# Fitting a minibinder to a DPANN nuclease domain

This site posed a mixed chemical problem: a binder had to cover exposed leucine and phenylalanine side chains on the target's strands while accommodating the arginines and histidines around them. The target was a Phage-Barnase-EndoU-ColicinE5/D-RelE like nuclease 3 domain-containing protein from the DPANN group.

Target sequence: MGIIFEVIDKINRKIHLSMERWSHIRQHHPNVEYSEEVRETLLHPDKIIMDEREGVENCFKYFKHKNQKSRFLKVVVRFLNTNGFVLSAHFVRDIR

Starting minibinder: SREEEERLRRIKRTVEEFMRIAEAARSPGERERAKRRIERAIEGLSADELYGLLVYMAMAGPDAESEPFHRLFDILFKRFKEAQREEAAAQ

Computed backbone of the complex, before any changes:
Amino acid sequence: MGIIFEVIDKINRKIHLSMERWSHIRQHHPNVEYSEEVRETLLHPDKIIMDEREGVENCFKYFKHKNQKSRFLKVVVRFLNTNGFVLSAHFVRDIR
Amino acid sequence: SREEEERLRRIKRTVEEFMRIAEAARSPGERERAKRRIERAIEGLSADELYGLLVYMAMAGPDAESEPFHRLFDILFKRFKEAQREEAAAQ
Repeated sequence: MGIIFEVIDKINRKIHLSMERWSHIRQHHPNVEYSEEVRETLLHPDKIIMDEREGVENCFKYFKHKNQKSRFLKVVVRFLNTNGFVLSAHFVRDIR
Repeated sequence: SREEEERLRRIKRTVEEFMRIAEAARSPGERERAKRRIERAIEGLSADELYGLLVYMAMAGPDAESEPFHRLFDILFKRFKEAQREEAAAQ
């Protein structure tokens, strides 16, 4: 399986973005133009909200230069112990 | 290697089967029956085997924007944590 990137978050957890997940993100959300937008959201989130699903965290970051109404990138991460896996990402208007 | 490729194919087939079961469930009652069917099928799997299914789902599996994906993931994840605790207690 191919890997786009691996990052270490602020509490020392490794988070992976696979080529397959990046492909799914691009297919569903073409305005997520660069995988670096996902990487930056994981490294420097404005806010992290625990999802109702166990082990799922939603990371949010504002991208002020996007020419669109929805400028917060929401990155959904599923953790298996200390390893995180990006499941999806898309732009939203507000942190929810 | 050929052995690892065959293992990955088995994992893929297993996840695909469980996804078909989860996707076919349209009502709350059907979802509960699907859950129990999947739980019975995975009851004897080790924590390592469950981890392999979960990593595959997370990295290369079906579209994670679907509700059945998350239902299946949660079933496997719950059992994985139970299996980890059982195996730790047996040591």

The binder's third and fourth helices lay against target Leu80, Phe85 and Leu87, and the loop between them reached target Arg21, His28 and His29. Each variant was made from, and compared with, the best design so far, called the template. All structures and binding outcomes here were predicted by computation, and none was measured.

## 1. F80Y

F80Y, in helix 4, left predicted binding about the same. Binder Phe80 had only grazed target Asn81, whereas tyrosine hydrogen-bonded to it, perhaps gaining little over bonding with water. The starting design remained the template.

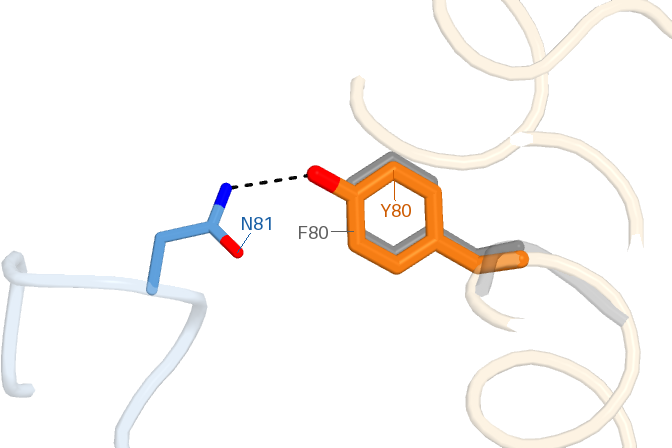
F80Y beside target Asn81, with the old side chain gray, the new one orange and the target residue blue. Only one of the repeated predictions is pictured each time, with dashes for its possible hydrogen bonds; the text goes by what most predictions agree on, which may be fewer bonds.

## 2. G61R and F77L

Together, G61R in the loop and F77L in helix 4 were predicted to weaken binding. Binder Arg61 made a backbone hydrogen bond to target Arg21, but Leu77 gave up most of phenylalanine's packing against target Glu54 and Leu80. This variant alone could not assign blame, and neither substitution was kept.

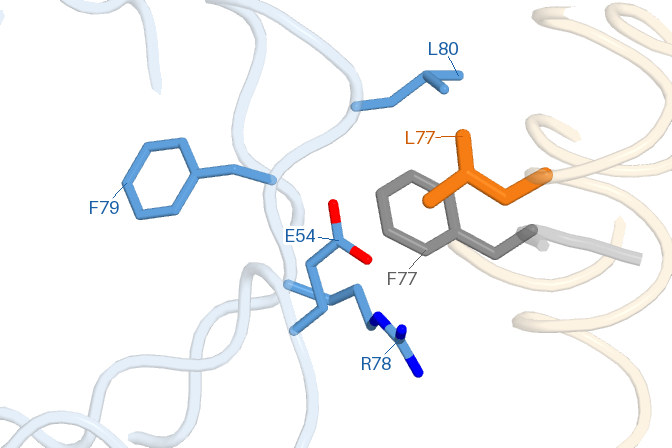
F77L with target Glu54, Arg78, Phe79 and Leu80.

## 3. A58G and E65R

With A58G in helix 3 and E65R in the loop, predicted binding was much weaker. Glycine lost alanine's contact with target Phe85, while arginine hydrogen-bonded to target His28 instead of His29. Lost packing, a more flexible helix or the reversed charge could each have contributed. The pair was discarded.

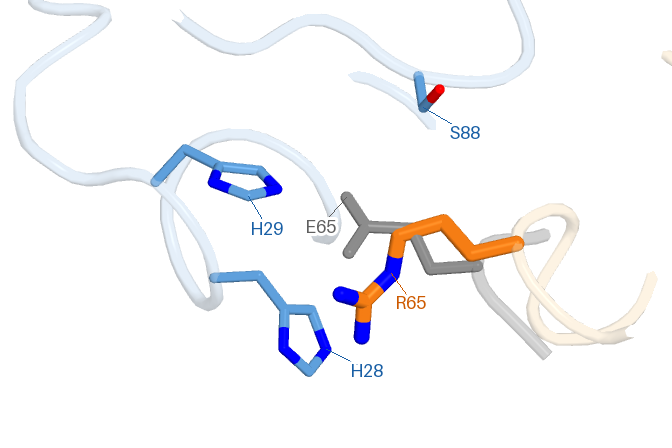
E65R with target His28, His29 and Ser88.

## 4. E65D

The loop substitution E65D was predicted to weaken binding and was dropped. Aspartate hydrogen-bonded to target His29 and Ser88 but lacked glutamate's packing against those residues and His28. Since the charge was unchanged, reach probably mattered.

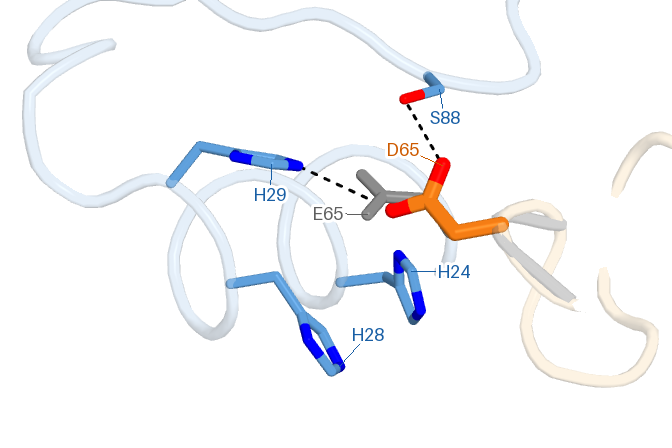
E65D with target His24, His28, His29 and Ser88.

## 5. F73L

F73L, in helix 4, made predicted binding much weaker. Phenylalanine had rested against target Arg78 and Leu80; leucine kept only Arg78, and binder Glu65 lost its histidine packing. Leucine apparently surrendered contact without offering the arginine anything in return. The template stood.

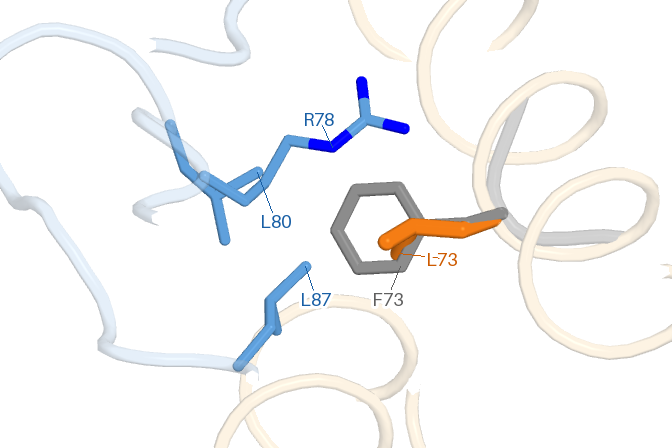
F73L with target Arg78, Leu80 and Leu87.

## 6. M59V

Predicted binding was weaker with M59V in helix 3. Methionine had spread across target Met1, Ile3, Ser18 and Phe85. Valine preserved the backbone hydrogen bond to Ser18 but no longer packed against it or Ile3, suggesting that it was too short. Methionine stayed.

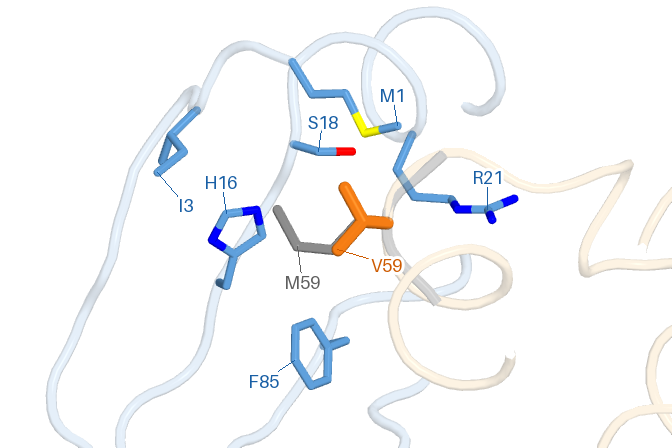
M59V with target Met1, Ile3, Ser18 and Phe85.

## 7. F80M

F80M made no appreciable difference to predicted binding and was not adopted. Methionine found no lasting contact, but phenylalanine had only brushed target Asn81, so there was probably little to lose.

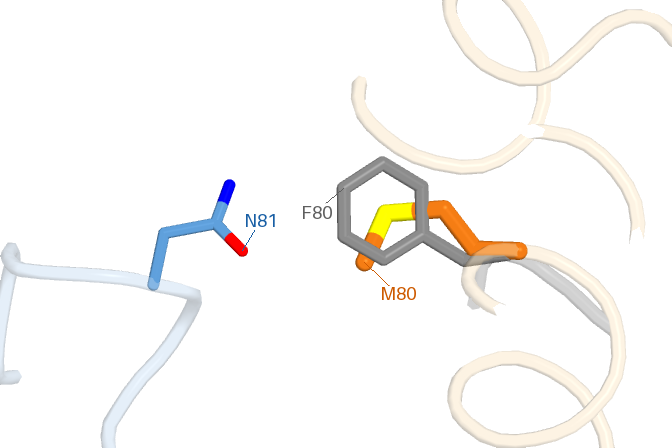
F80M beside target Asn81.

## 8. M59R

M59R was predicted to weaken binding and was set aside. Arginine retained the backbone bond to target Ser18, but of methionine's packing partners only target Phe85 remained. Length alone seemed insufficient: this largely nonpolar patch probably suited a flexible, uncharged chain.

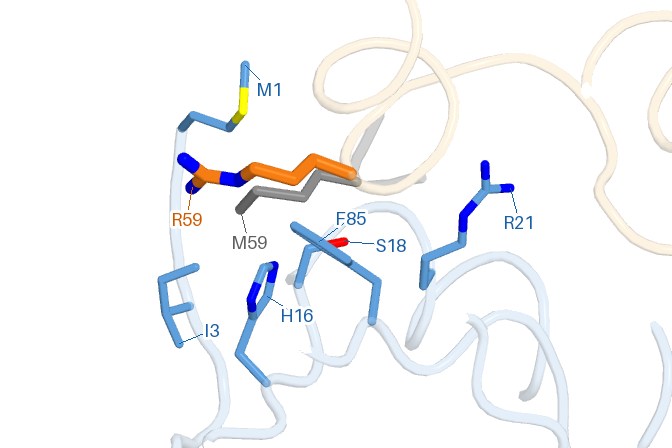
M59R with target Met1, Ile3, Ser18 and Phe85.

## 9. D63E

In the loop, D63E gave weaker predicted binding. Glutamate still hydrogen-bonded to target His28 but lost aspartate's packing there, and binder Glu65 stopped packing against target His28 and His29. The extra methylene may have disturbed the loop's fit, and aspartate was retained.

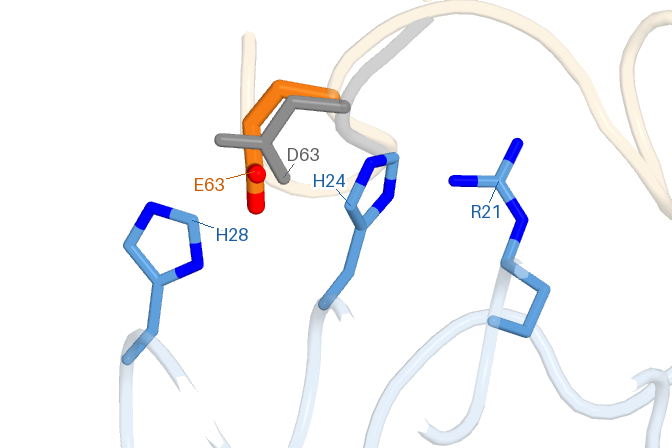
D63E with target Arg21, His24 and His28.

## 10. G61R and K81R

Combining G61R with K81R in helix 4 left predicted binding much weaker. Binder Arg81 preserved lysine's salt bridge to target Glu54, but the loop's contacts shifted: the backbone bond from binder Pro62 moved from target Arg21 to His24, and binder Asp63 lost its bond to target His28. Replacing the flexible glycine was a plausible, unproven cause. Neither substitution went forward.

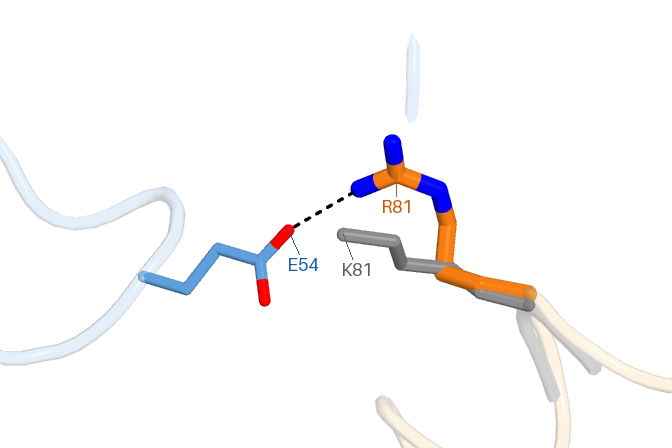
K81R beside target Glu54.

## 11. F80W

F80W was predicted to strengthen binding. Where phenylalanine had scarcely reached target Asn81, tryptophan lay against both Asn81 and target Leu80. Its broader ring apparently extended the covered surface enough to outweigh losses elsewhere, including the salt bridge from binder Lys81 to target Glu54. This variant became the template.

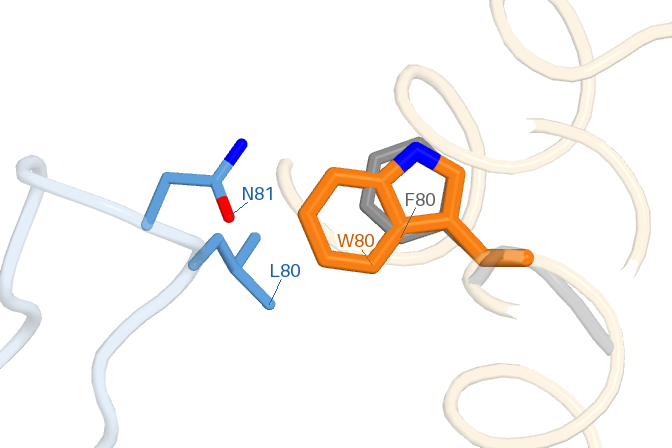
F80W with target Leu80 and Asn81.

## 12. M57L and F73E

Pairing M57L in helix 3 with F73E in helix 4 gave stronger predicted binding. Leucine kept methionine's backbone bond to target Arg21. Glutamate lost phenylalanine's contact with target Leu80 but still lay along target Arg78, replacing binder Asp74 as its salt-bridge partner.

Charge pairing may have supplied the compensation that F73L lacked, although neither substitution was tested alone. Both joined Trp80 in the template.

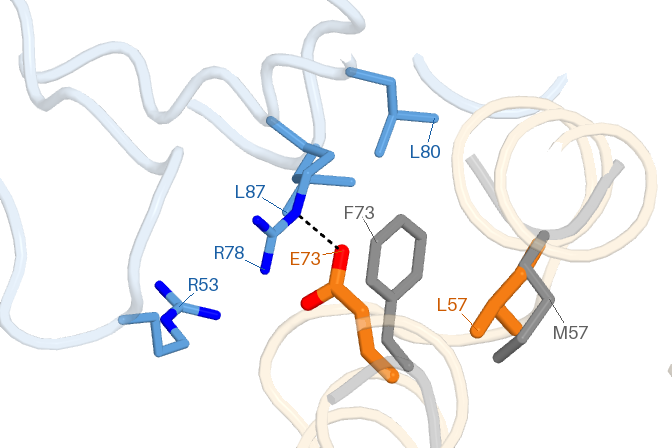
F73E and M57L with target Arg53, Arg78, Leu80 and Leu87.

## 13. A58D

Predicted binding became weaker with A58D, so alanine stayed. Aspartate kept alanine's contacts with target Arg21 and Phe85 and added packing against target Arg78 and Leu87. The cost of stripping water from a charge beside nonpolar residues probably exceeded that gain.

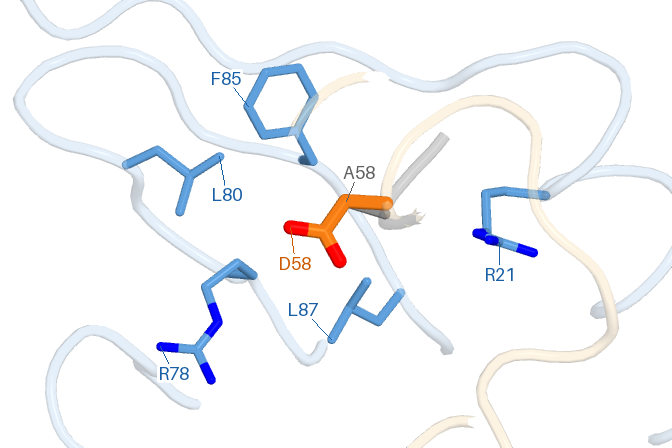
A58D with target Arg21, Arg78, Phe85 and Leu87.

## 14. F77L

On its own, F77L left predicted binding essentially level, and the template was unchanged. Phenylalanine's packing against target Glu54, Arg78 and Leu80 largely disappeared, while binder Lys81 regained its salt bridge to Glu54, possibly compensating. This tolerance pointed toward G61R as the liability in variant 2, though the templates differed.

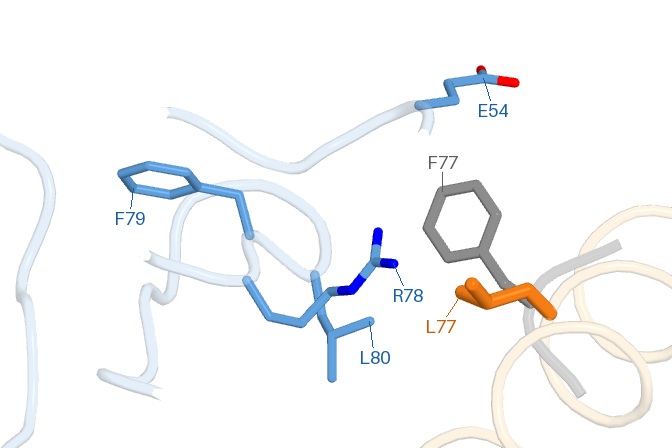
F77L with target Glu54, Arg78, Phe79 and Leu80.

## 15. F69D

F69D, in helix 4, was predicted to weaken binding greatly and was rejected. Phenylalanine had covered target Leu87, whereas aspartate made no persistent contact, and binder His70 lost its hydrogen bond to target Arg53. The ring had probably served as a hydrophobic anchor.

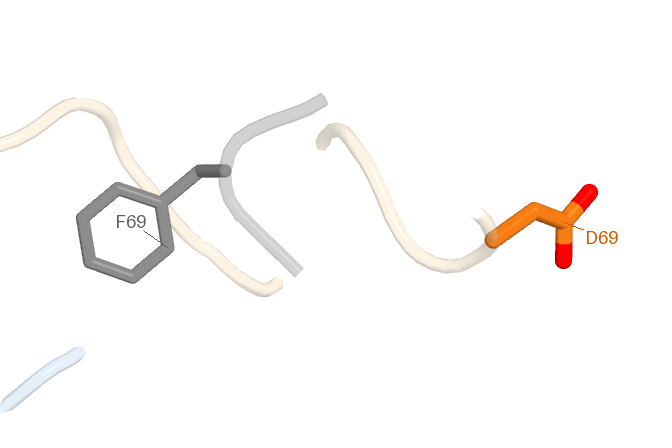
F69D with the old binder laid onto the new pose and no target residue close enough to draw.

## 16. W80I

With W80I, predicted binding was far weaker, and tryptophan remained. Isoleucine failed to maintain the contacts with target Leu80 and Asn81, and binder Tyr51 lost a hydrogen bond to target Asn83. Shorter reach was a likely factor, though the contacts did not fully explain the size of the drop.

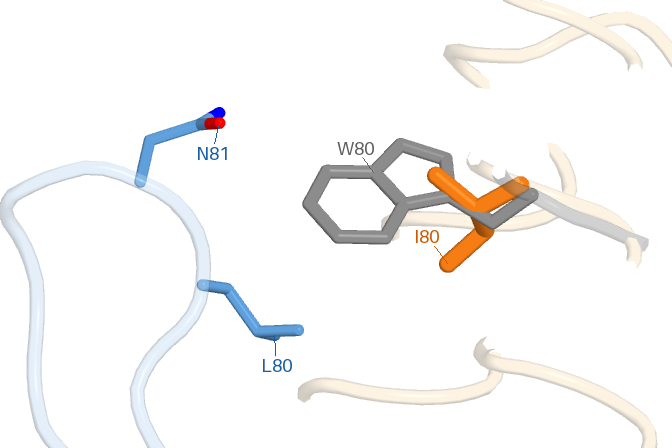
W80I with target Leu80 and Asn81.

## 17. E73D

E73D had little effect on predicted binding and was not carried forward. Aspartate lost glutamate's packing against target Arg78 but preserved the salt bridge, suggesting that an acid's charge mattered more here than its length.

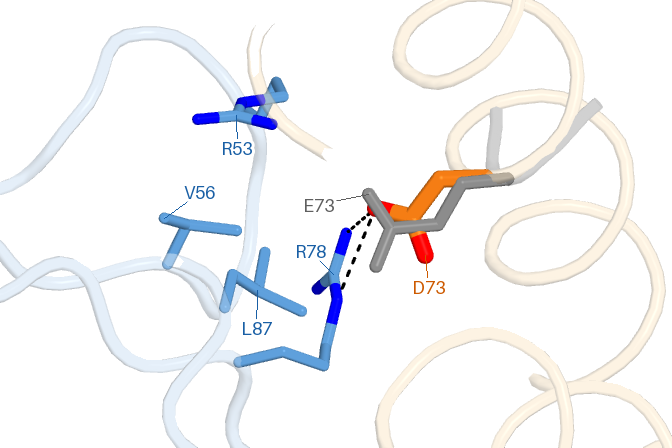
E73D with target Arg53, Val56, Arg78 and Leu87.

## 18. F69Q

F69Q produced much weaker predicted binding and was discarded. Glutamine lost phenylalanine's hold on target Leu87 and merely skimmed target Arg21. Because neutral and charged replacements both fared poorly, the missing nonpolar ring seemed the common cause.

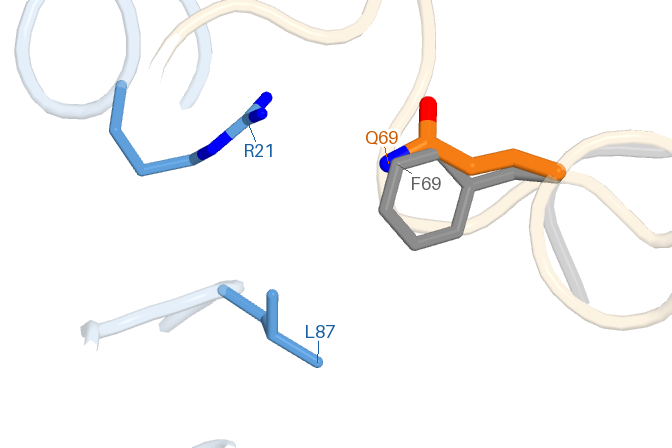
F69Q with target Arg21 and Leu87.

## The resulting design

The best design overall was variant 12, which carried M57L, F73E and F80W. It had stronger predicted binding than the start and a confidently modelled interface.

Final sequence: SREEEERLRRIKRTVEEFMRIAEAARSPGERERAKRRIERAIEGLSADELYGLLVYLAMAGPDAESEPFHRLEDILFKRWKEAQREEAAAQ

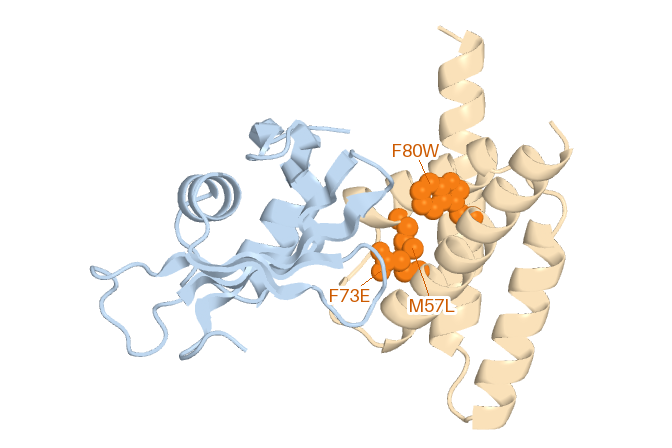
The final complex, with the target pale blue, the binder pale orange and the M57L, F73E and F80W side chains as orange spheres.

## What this target wants from a binder

The predictions favored nonpolar cover over the target's strands: binder Phe69 on target Leu87, a small Ala58 and a long Met59 on target Phe85, and a broad Trp80 across target Leu80 and Asn81. Binder Tyr51, Leu54 and Val55 added to this surface but were never varied.

Around that patch, they favored an acid of either length at binder position 73, facing target Arg78, at least alongside binder Leu57. The binder's loop fared best with Gly61, Asp63 and Glu65 retained, its backbone bonding to target Arg21 and its glutamate reaching target His29. Binder position 77 tolerated leucine in the final template.

The predictions argued against polar residues at binder position 69, charge at 58 or 59, valine at 59, leucine at 73 and isoleucine at 80. They also disfavored resizing the loop's acids and, less certainly, placing arginine at 61.